The target is a phage antirepressor KilAC domain-containing protein from Ruminococcus, possibly just one domain of it: MVLQSAGLMPITTIAKDYGKSAKWLNKWLHEHGIQYKLGKVWLLYQKYADRGYVKSKTFTVLDENGDSIAKPNTQWTQRGRMFIYEQLKKEGILPLIEQDDS

The starting design is a 75-residue minibinder: SPVTAEEQRTFVALEAKNKELVGRAKAGEYVPESELKAFILAAAPLVPKLKEKSKDKFKKLIKYIDQANDIMDAQ

Modelled complex:
Amino acid sequence: MVLQSAGLMPITTIAKDYGKSAKWLNKWLHEHGIQYKLGKVWLLYQKYADRGYVKSKTFTVLDENGDSIAKPNTQWTQRGRMFIYEQLKKEGILPLIEQDDS
Amino acid sequence: SPVTAEEQRTFVALEAKNKELVGRAKAGEYVPESELKAFILAAAPLVPKLKEKSKDKFKKLIKYIDQANDIMDAQ
């Protein structure tokens, strides 16, 4: 059970490696032709969709009236995290740990 | 490689559809979400194909997808 969820992370966690927000990284991926928004959900373009980069997950939350509503949440695999790294590196954007700020 | 004839025809059709959808929304018409999502799904396969072939058309498709989502968000 634990091994099946190992290495999955939301885009927020990946963006923090670069000192950026989820909003920034989702926009960057969109502007670079990697993902698009369809209503309230981010989807990879077909070119990337079958490469094991993401898994879609639906979770249930309560609204202010106590009613259950379903919200989609895209989780990124370690392969997806490495793909994002390679794409950002092509444009000169590196994670904070790799930046020479001493 | 250059934009193919099929890619060009698809781009022109999507550009025309974008103008129609935006025009209807600006006129105050409610545009069904199913039409806006169908547009996005029709446009999406072309985006990665054009990225290395035409920066201009690539950026236009990104804009058209943004506009469809903006209409959904506003309604």
């Amino acid at each position: 059970m634990v091994l099946q969820s190992a290495g999955l992370m939301p885009i927020t966690t990946i963006a923090k490696d670069y000192g950026k927000s989820a909003k920034w990284l989702n926009k960057w991926l969109h502007e670079h032709g990697i993902q698009y928004k369809l209503g309230k959900v981010w989807l990879l373009y077909q070119k990337y969709a079958d490469r094991g980069y993401v898994k879609s997950k639906t979770f249930t939350v309560l609204d202010e009236n106590g009613d259950s509503i379903a919200k989609p949440n895209t989780q990124w695999t370690q392969r997806g995290r490495m793909f994002i790294y390679e794409q950002l590196k092509k444009e000169g954007i590196l994670p904070l740990i790799e930046q020479d700020d001493s | 490689s250059p934009v193919t004839a099929e890619e060009q025809r698809t781009f022109v059709a999507l550009e025309a559809k974008n103008k129609e959808l935006v025009g209807r929304a600006k006129a105050g018409e409610y545009v069904p979400e199913s039409e806006l999502k169908a547009f996005i799904l029709a446009a999406a396969p072309l985006v990665p194909k054009l990225k290395e072939k035409s920066k201009d058309k690539f950026k236009k498709l990104i804009k058209y997808i943004d506009q469809a989502n903006d209409i959904m968000d506003a309604q």

The site on the target comprises helical His30, Glu31 and His32, strand residues Tyr36, Lys37 and Leu38, and loop residues Gly33, Gly39, Tyr45 and Lys47. The binder meets it with its second and third helices. All structures and binding effects described here are computed, not measured.

The first round is A44S+F58T+D73T. Binder Ala44 rests against target Tyr36 and Tyr45, Phe58 lies on target His32 and Gly33, and Asp73 grazes target Lys37. The prediction flags a large loss of affinity, and the variant cannot be placed reliably. A hydroxyl beside the tyrosines or the missing phenyl ring could be responsible, but the substitutions cannot be judged separately.

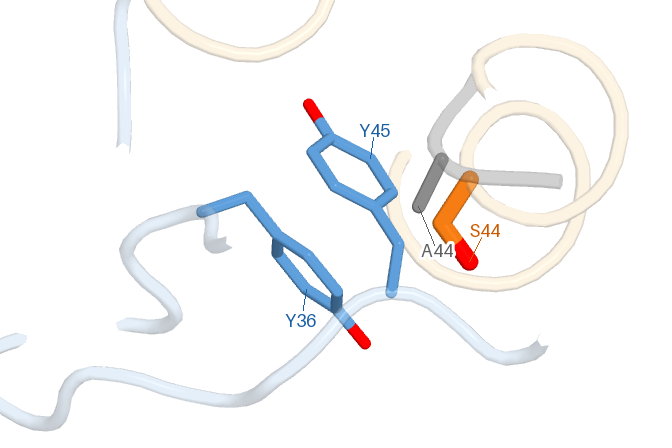
A44S beside target Tyr36 and Tyr45, with the old side chain gray, the new one orange and target residues blue. Dashes in these pictures mark polar contacts in a single prediction; some don't hold up in repeat predictions, and the text doesn't count them.

Consider Y30H, at a binder loop tyrosine with no steady target contact. Predicted affinity is raised. The histidine also stays clear of the target, so its contacts do not explain the gain. Y30H is carried forward.

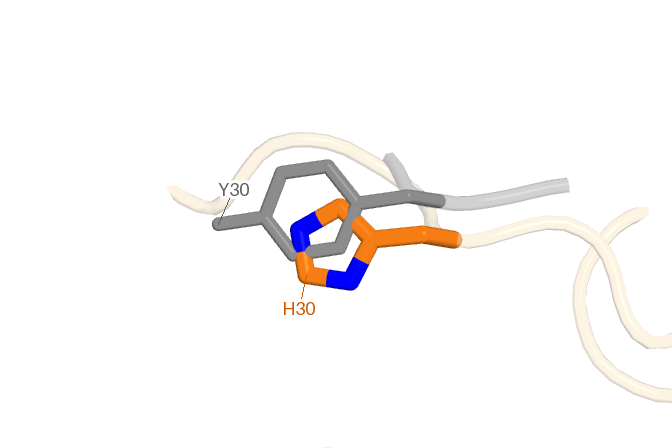
Y30H, with no target residue near enough to draw.

Next comes K37E+F58Y+M72R. Binder Lys37 touches target Leu38, Phe58 covers target His32 and Gly33, and Met72 meets target Gly39. After these substitutions, modelled affinity is much lower. Glu37 still touches Leu38, while Tyr58 hydrogen-bonds to the Gly33 backbone but leaves His32. Arg72 bonds to the Gly39 backbone, and binder Asn69 loses its own bond there. Arg72 also brings positive charge near target Lys37, so repulsion may contribute.

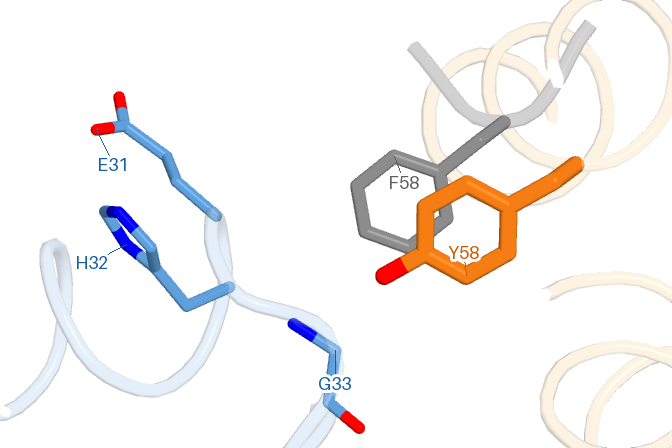
F58Y with target Glu31, His32 and Gly33.

In K51R+D66E+D73S, binder Lys51 starts out hydrogen-bonded to the target His32 backbone and Asp66 to target His30, while Asp73, in the best design so far, forms a salt bridge with target Lys40. The computed verdict is strongly detrimental, with no dependable binding arrangement. Arginine and glutamate preserve charge but add length, which may misalign the hydrogen bonds, and serine cannot form the salt bridge.

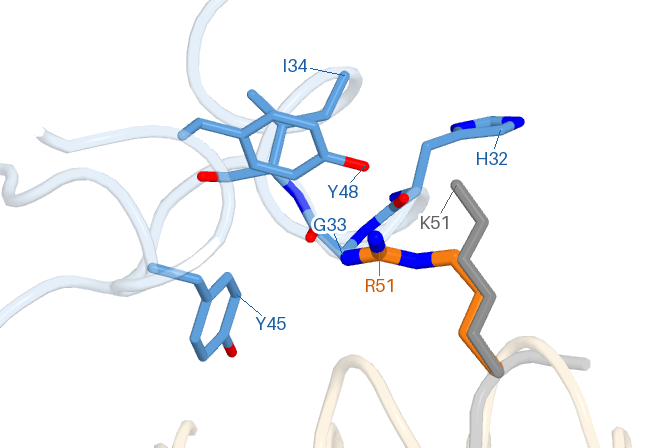
K51R overlaid on the earlier design's pose, with target His32, Gly33, Ile34, Tyr45 and Tyr48.

The binder now receives V31I, at a loop valine lacking steady target contact. The predicted outcome is essentially no change. Ile31 makes no contact either, and binder Phe58 loses touch with target His32 at no evident cost. Val31 stays.

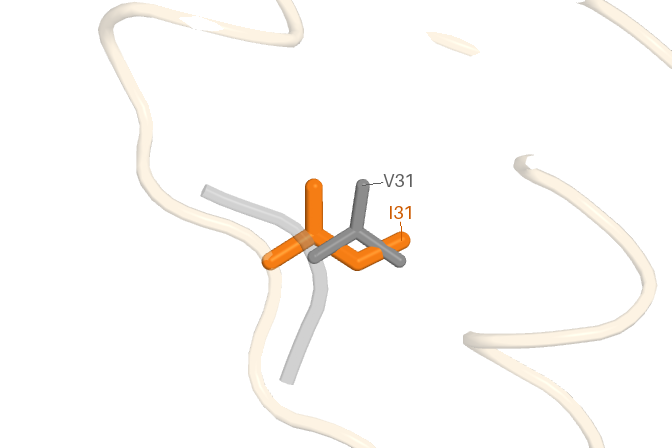
V31I, with no target residue in drawing range.

Introduce S54D, at a binder loop serine that does not engage the target, and you get no real shift in predicted binding. The new negative charge finds no target partner, which probably accounts for the indifference. Ser54 is retained.

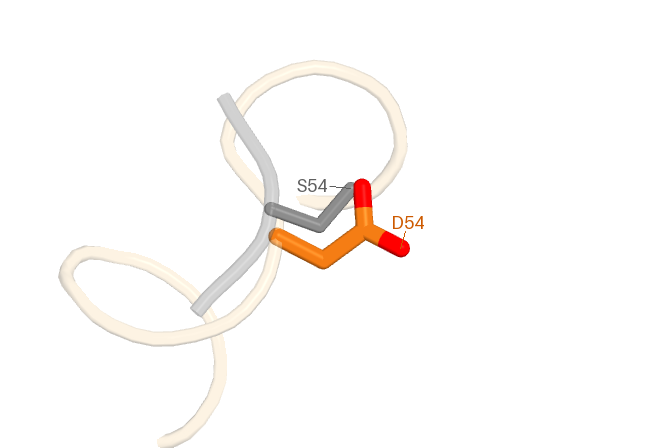
S54D, with no target residue close enough to show.

P48K replaces the binder proline that sits against target Tyr45 and Lys47. The flag here is a large predicted affinity loss, and the docking becomes uncertain. A compact ring has become a long, positive side chain next to a target lysine, so poor fit and repulsion are both plausible. Removing proline may also reshape the second helix.

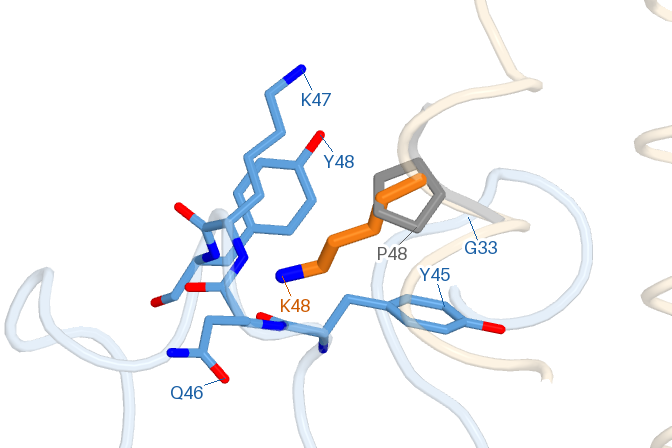
P48K overlaid on the earlier design's pose, with target Gly33, Tyr45, Gln46, Lys47 and Tyr48.

Take L41Q+V47T+D73F. Binder Leu41 contacts target Leu38, Val47 contacts target Tyr45, and Asp73 pairs with target Lys40. Relative to the best design so far, expected affinity is sharply lowered. Gln41 and Thr47 keep their partners, but now press polar groups against largely nonpolar surfaces, and Phe73 has no lasting contact. Weaker hydrophobic packing and the lost salt bridge may each play a part.

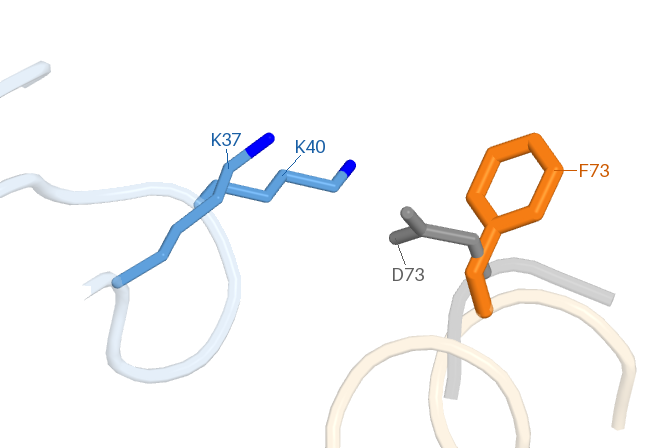
D73F with target Lys37 and Lys40.

N69Y alters the binder asparagine that leans on target Lys37 and hydrogen-bonds to the backbone of target Lys37 and Gly39. Afterward, predicted affinity is far lower, and no trustworthy complex emerges. Asparagine's short amide can both donate and accept hydrogen bonds, which suits exposed backbone at the end of a strand. A bulky tyrosine probably cannot reproduce that geometry.

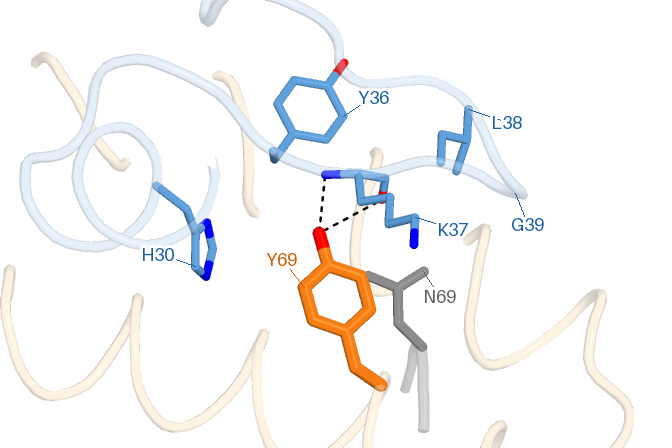
N69Y with target His30, Tyr36, Lys37, Leu38 and Gly39.

Y64F removes a hydroxyl from a binder tyrosine on the third helix that has no steady target contact. The computed verdict is inconsequential. Phe64 likewise stays out of the interface, so the hydroxyl seems to matter little. Tyr64 remains.

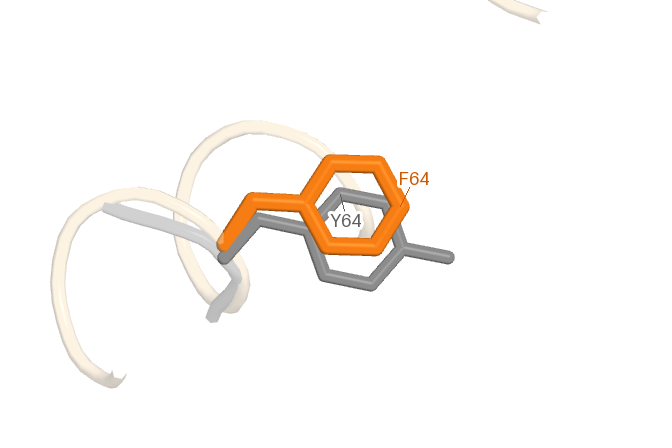
Y64F, with no target residue near enough to draw.

The next substitution is L41F, where the binder leucine lies against target Leu38. The modelled outcome is a steep decline in binding. Phe41 still touches Leu38, so the contacts alone do not explain it. Since the glutamine variant also fared badly, albeit with other substitutions, this position may need leucine's branched shape as well as its hydrophobicity.

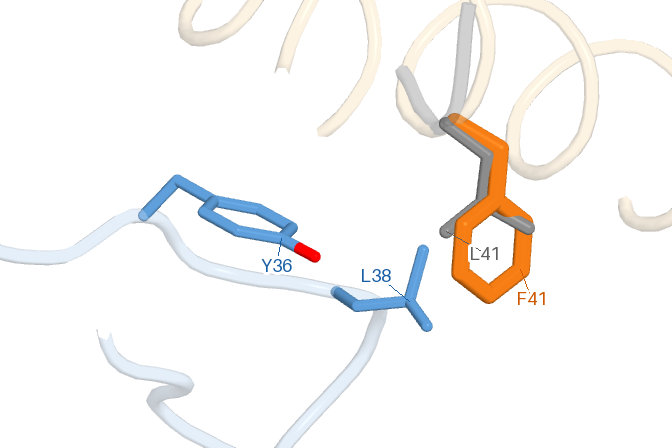
L41F with target Tyr36 and Leu38.

Introduce A44Q+K51P+D73M, where binder Ala44 meets target Tyr36 and Tyr45, Lys51 bonds to the target His32 backbone, and Asp73 pairs with target Lys40. What you get is a large decline in predicted binding and an unresolved binding mode. Glutamine may crowd the tyrosines, proline lacks lysine's donor and can distort a helix, and methionine has no charge. Any of these could matter.

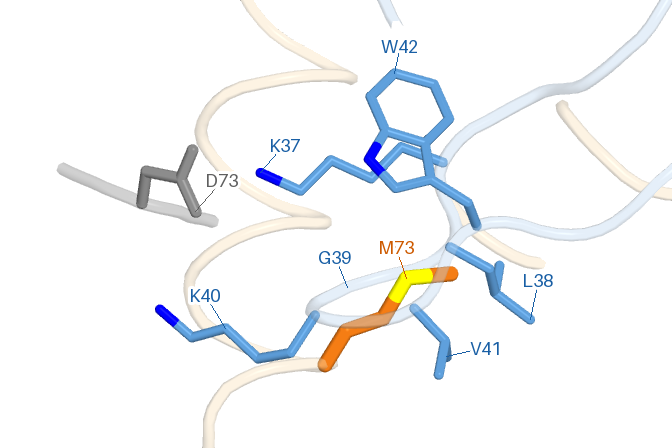
D73M overlaid on the earlier design's pose, with target Lys37, Leu38, Gly39, Lys40, Val41 and Trp42.

I62N changes a binder isoleucine that rests on target His30. It is flagged as making little difference to predicted affinity. Asn62 keeps that contact and adds hydrogen bonds to the His30 backbone and target Tyr45, while binder Phe58 slips off target His32. The new bonds may only repay the cost of taking an amide out of water and losing nonpolar contact. Ile62 is kept.

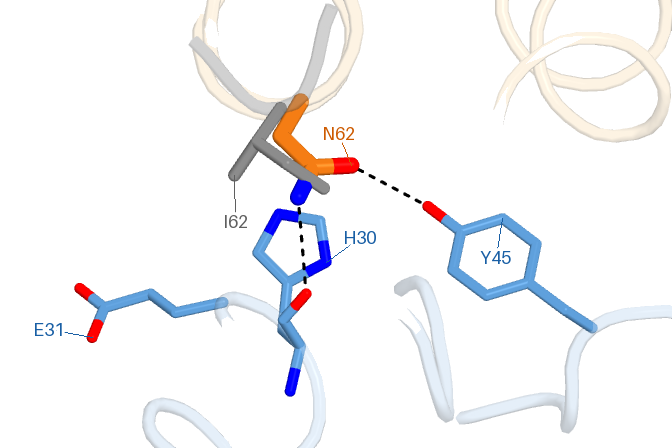
I62N with target His30, Glu31 and Tyr45.

Consider A38S+A43V+K55P. Binder Ala38 and Ala43 are on the second helix and Lys55 begins the third, none in steady contact with the target. Predicted affinity is raised. The new residues form no steady contacts either, but binder Ile65 now reaches target Tyr36. Proline often suits a helix's first turn, and the substitutions may subtly reposition the helices, though none can be credited alone. All three are carried forward, joining Y30H.

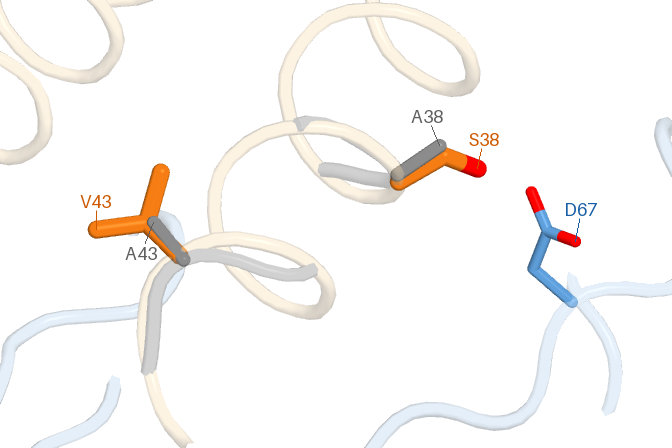
A38S and A43V near target Asp67, with the earlier binder overlaid on the variant's pose.

D66Q replaces the binder aspartate that hydrogen-bonds to target His30. After this substitution, computed affinity is much lower, and the binder's position is in doubt. Glutamine is longer and uncharged. The earlier glutamate variant kept the charge and also did poorly, though alongside other substitutions, which suggests that aspartate's short reach may matter as well as its charge.

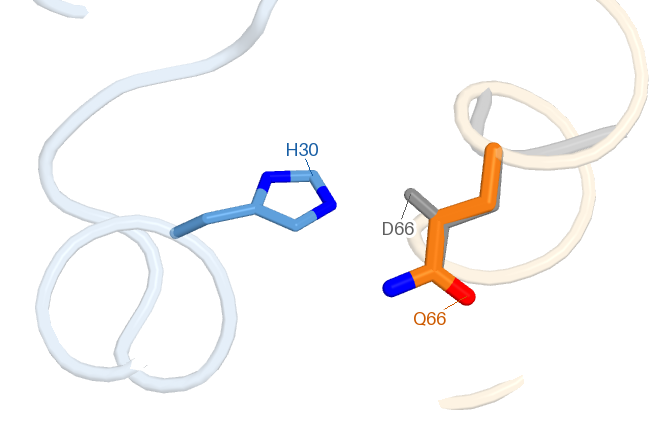
D66Q overlaid on the earlier design's pose, with target His30.

V31I+A42S+Q67N involves binder Val31 in a loop, Ala42 on the second helix and Gln67 on the third, all without steady target contacts. The predicted verdict is neutral. The replacements are modest and also stay off the target, which likely explains why. They are not adopted.

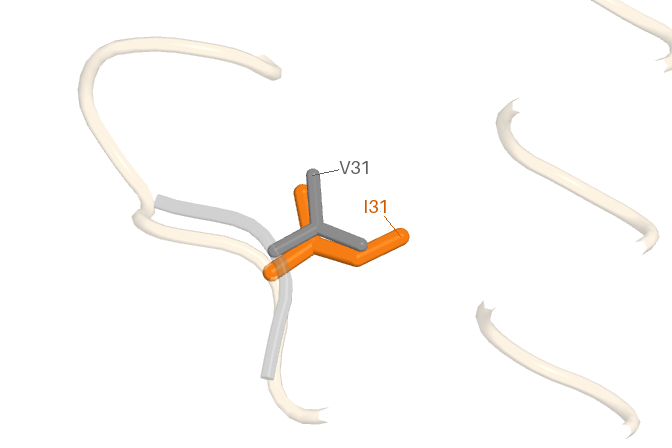
V31I, with no target residue close enough to show.

Another round brings K37I+A44W+M72H. Binder Lys37 touches target Leu38, Ala44 nestles against target Tyr36 and Tyr45, and Met72 touches target Gly39. The expected outcome is a severe decline in binding, without a reliable model of the complex. Tryptophan is probably too large for a space that alanine fills. Every replacement of Ala44 so far has been larger, but none has come alone.

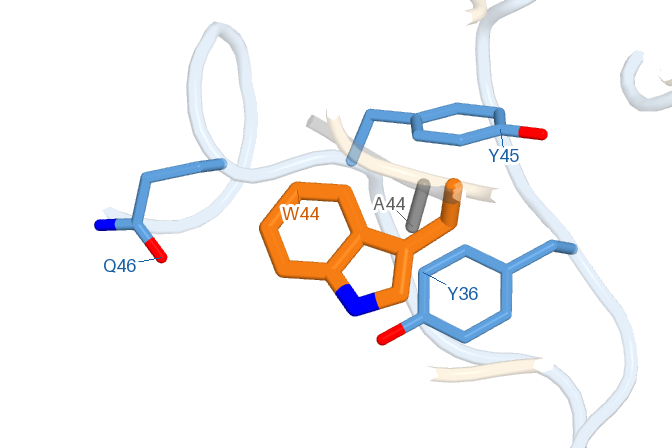
A44W with target Tyr36, Tyr45 and Gln46.

Introduce P48S+F58N+D66E, where binder Pro48 meets target Tyr45 and Lys47, Phe58 meets target His32 and Gly33, and Asp66 bonds to target His30. You get a large drop in predicted binding, and the pose is uncertain. Nonpolar rings give way to small polar groups and the acid grows longer. As with lysine at position 48, losing proline's shape may hurt, but the blame cannot be apportioned.

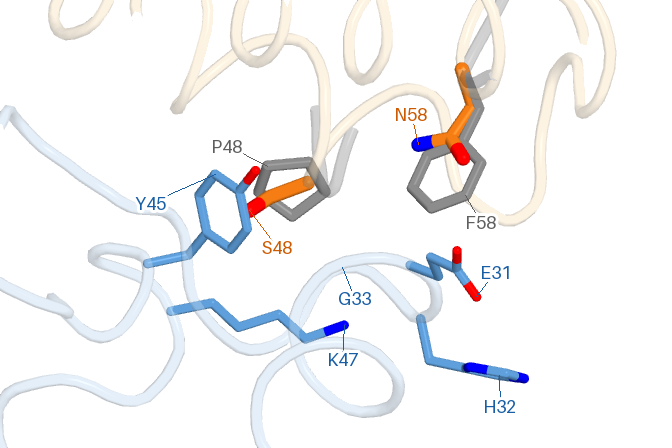
P48S and F58N overlaid on the earlier design's pose, with target Glu31, His32, Gly33, Tyr45 and Lys47.

In P48T+F58Y+N69D, binder Pro48 again starts against target Tyr45 and Lys47, Phe58 against target His32 and Gly33, and Asn69 bonded to the backbone of target Lys37 and Gly39. The prediction flags a large affinity loss and offers no firm placement. Aspartate matches asparagine in size but cannot donate a hydrogen bond to a backbone carbonyl. That may contribute, as may the changes at positions 48 and 58.

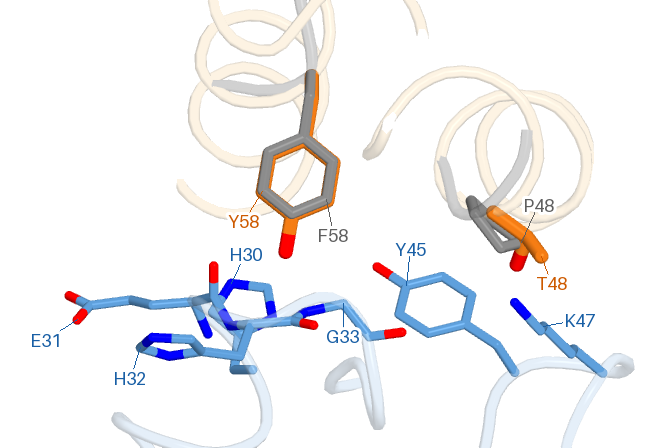
F58Y and P48T overlaid on the earlier design's pose, with target His30, Glu31, His32, Gly33, Tyr45 and Lys47.

The best design overall carries Y30H+A38S+A43V+K55P. It has a confidently modelled interface and is predicted to bind far better than the start: SPVTAEEQRTFVALEAKNKELVGRAKAGEHVPESELKSFILAVAPLVPKLKEKSPDKFKKLIKYIDQANDIMDAQ

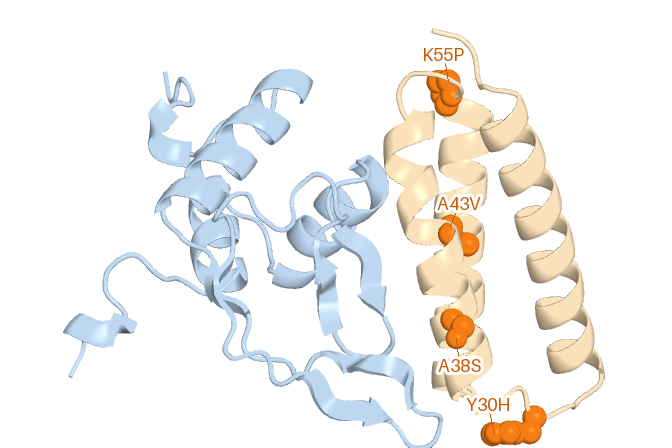
The whole final complex, with the target pale blue, the binder pale orange and side chains that differ from the start as orange spheres.

The predictions favor a binder whose second helix lays closely fitting nonpolar side chains over target Tyr36, Leu38 and Tyr45, and whose third helix offers short polar groups to target His30 and the backbone at Lys37 and Gly39. Single substitutions give the clearest support for the binder's branched Leu41, compact Pro48, short acidic Asp66 and amide-bearing Asn69. Combined substitutions suggest, less firmly, keeping binder Ala44 small, Val47 nonpolar, Phe58 as phenylalanine, and Lys51 as a donor to the target His32 backbone. Binder Ile40 and Ile65 add packing on target Tyr36 but are never varied, and position 62 accepts isoleucine or asparagine.

The predictions argue against extra bulk at the close-fitting positions, longer versions of the hydrogen-bonding residues, and probably positive charge near target Lys37 and Lys47. They favor preserving the contact face and exploring the residues around it, since the improvements here all come from positions with no steady target contact.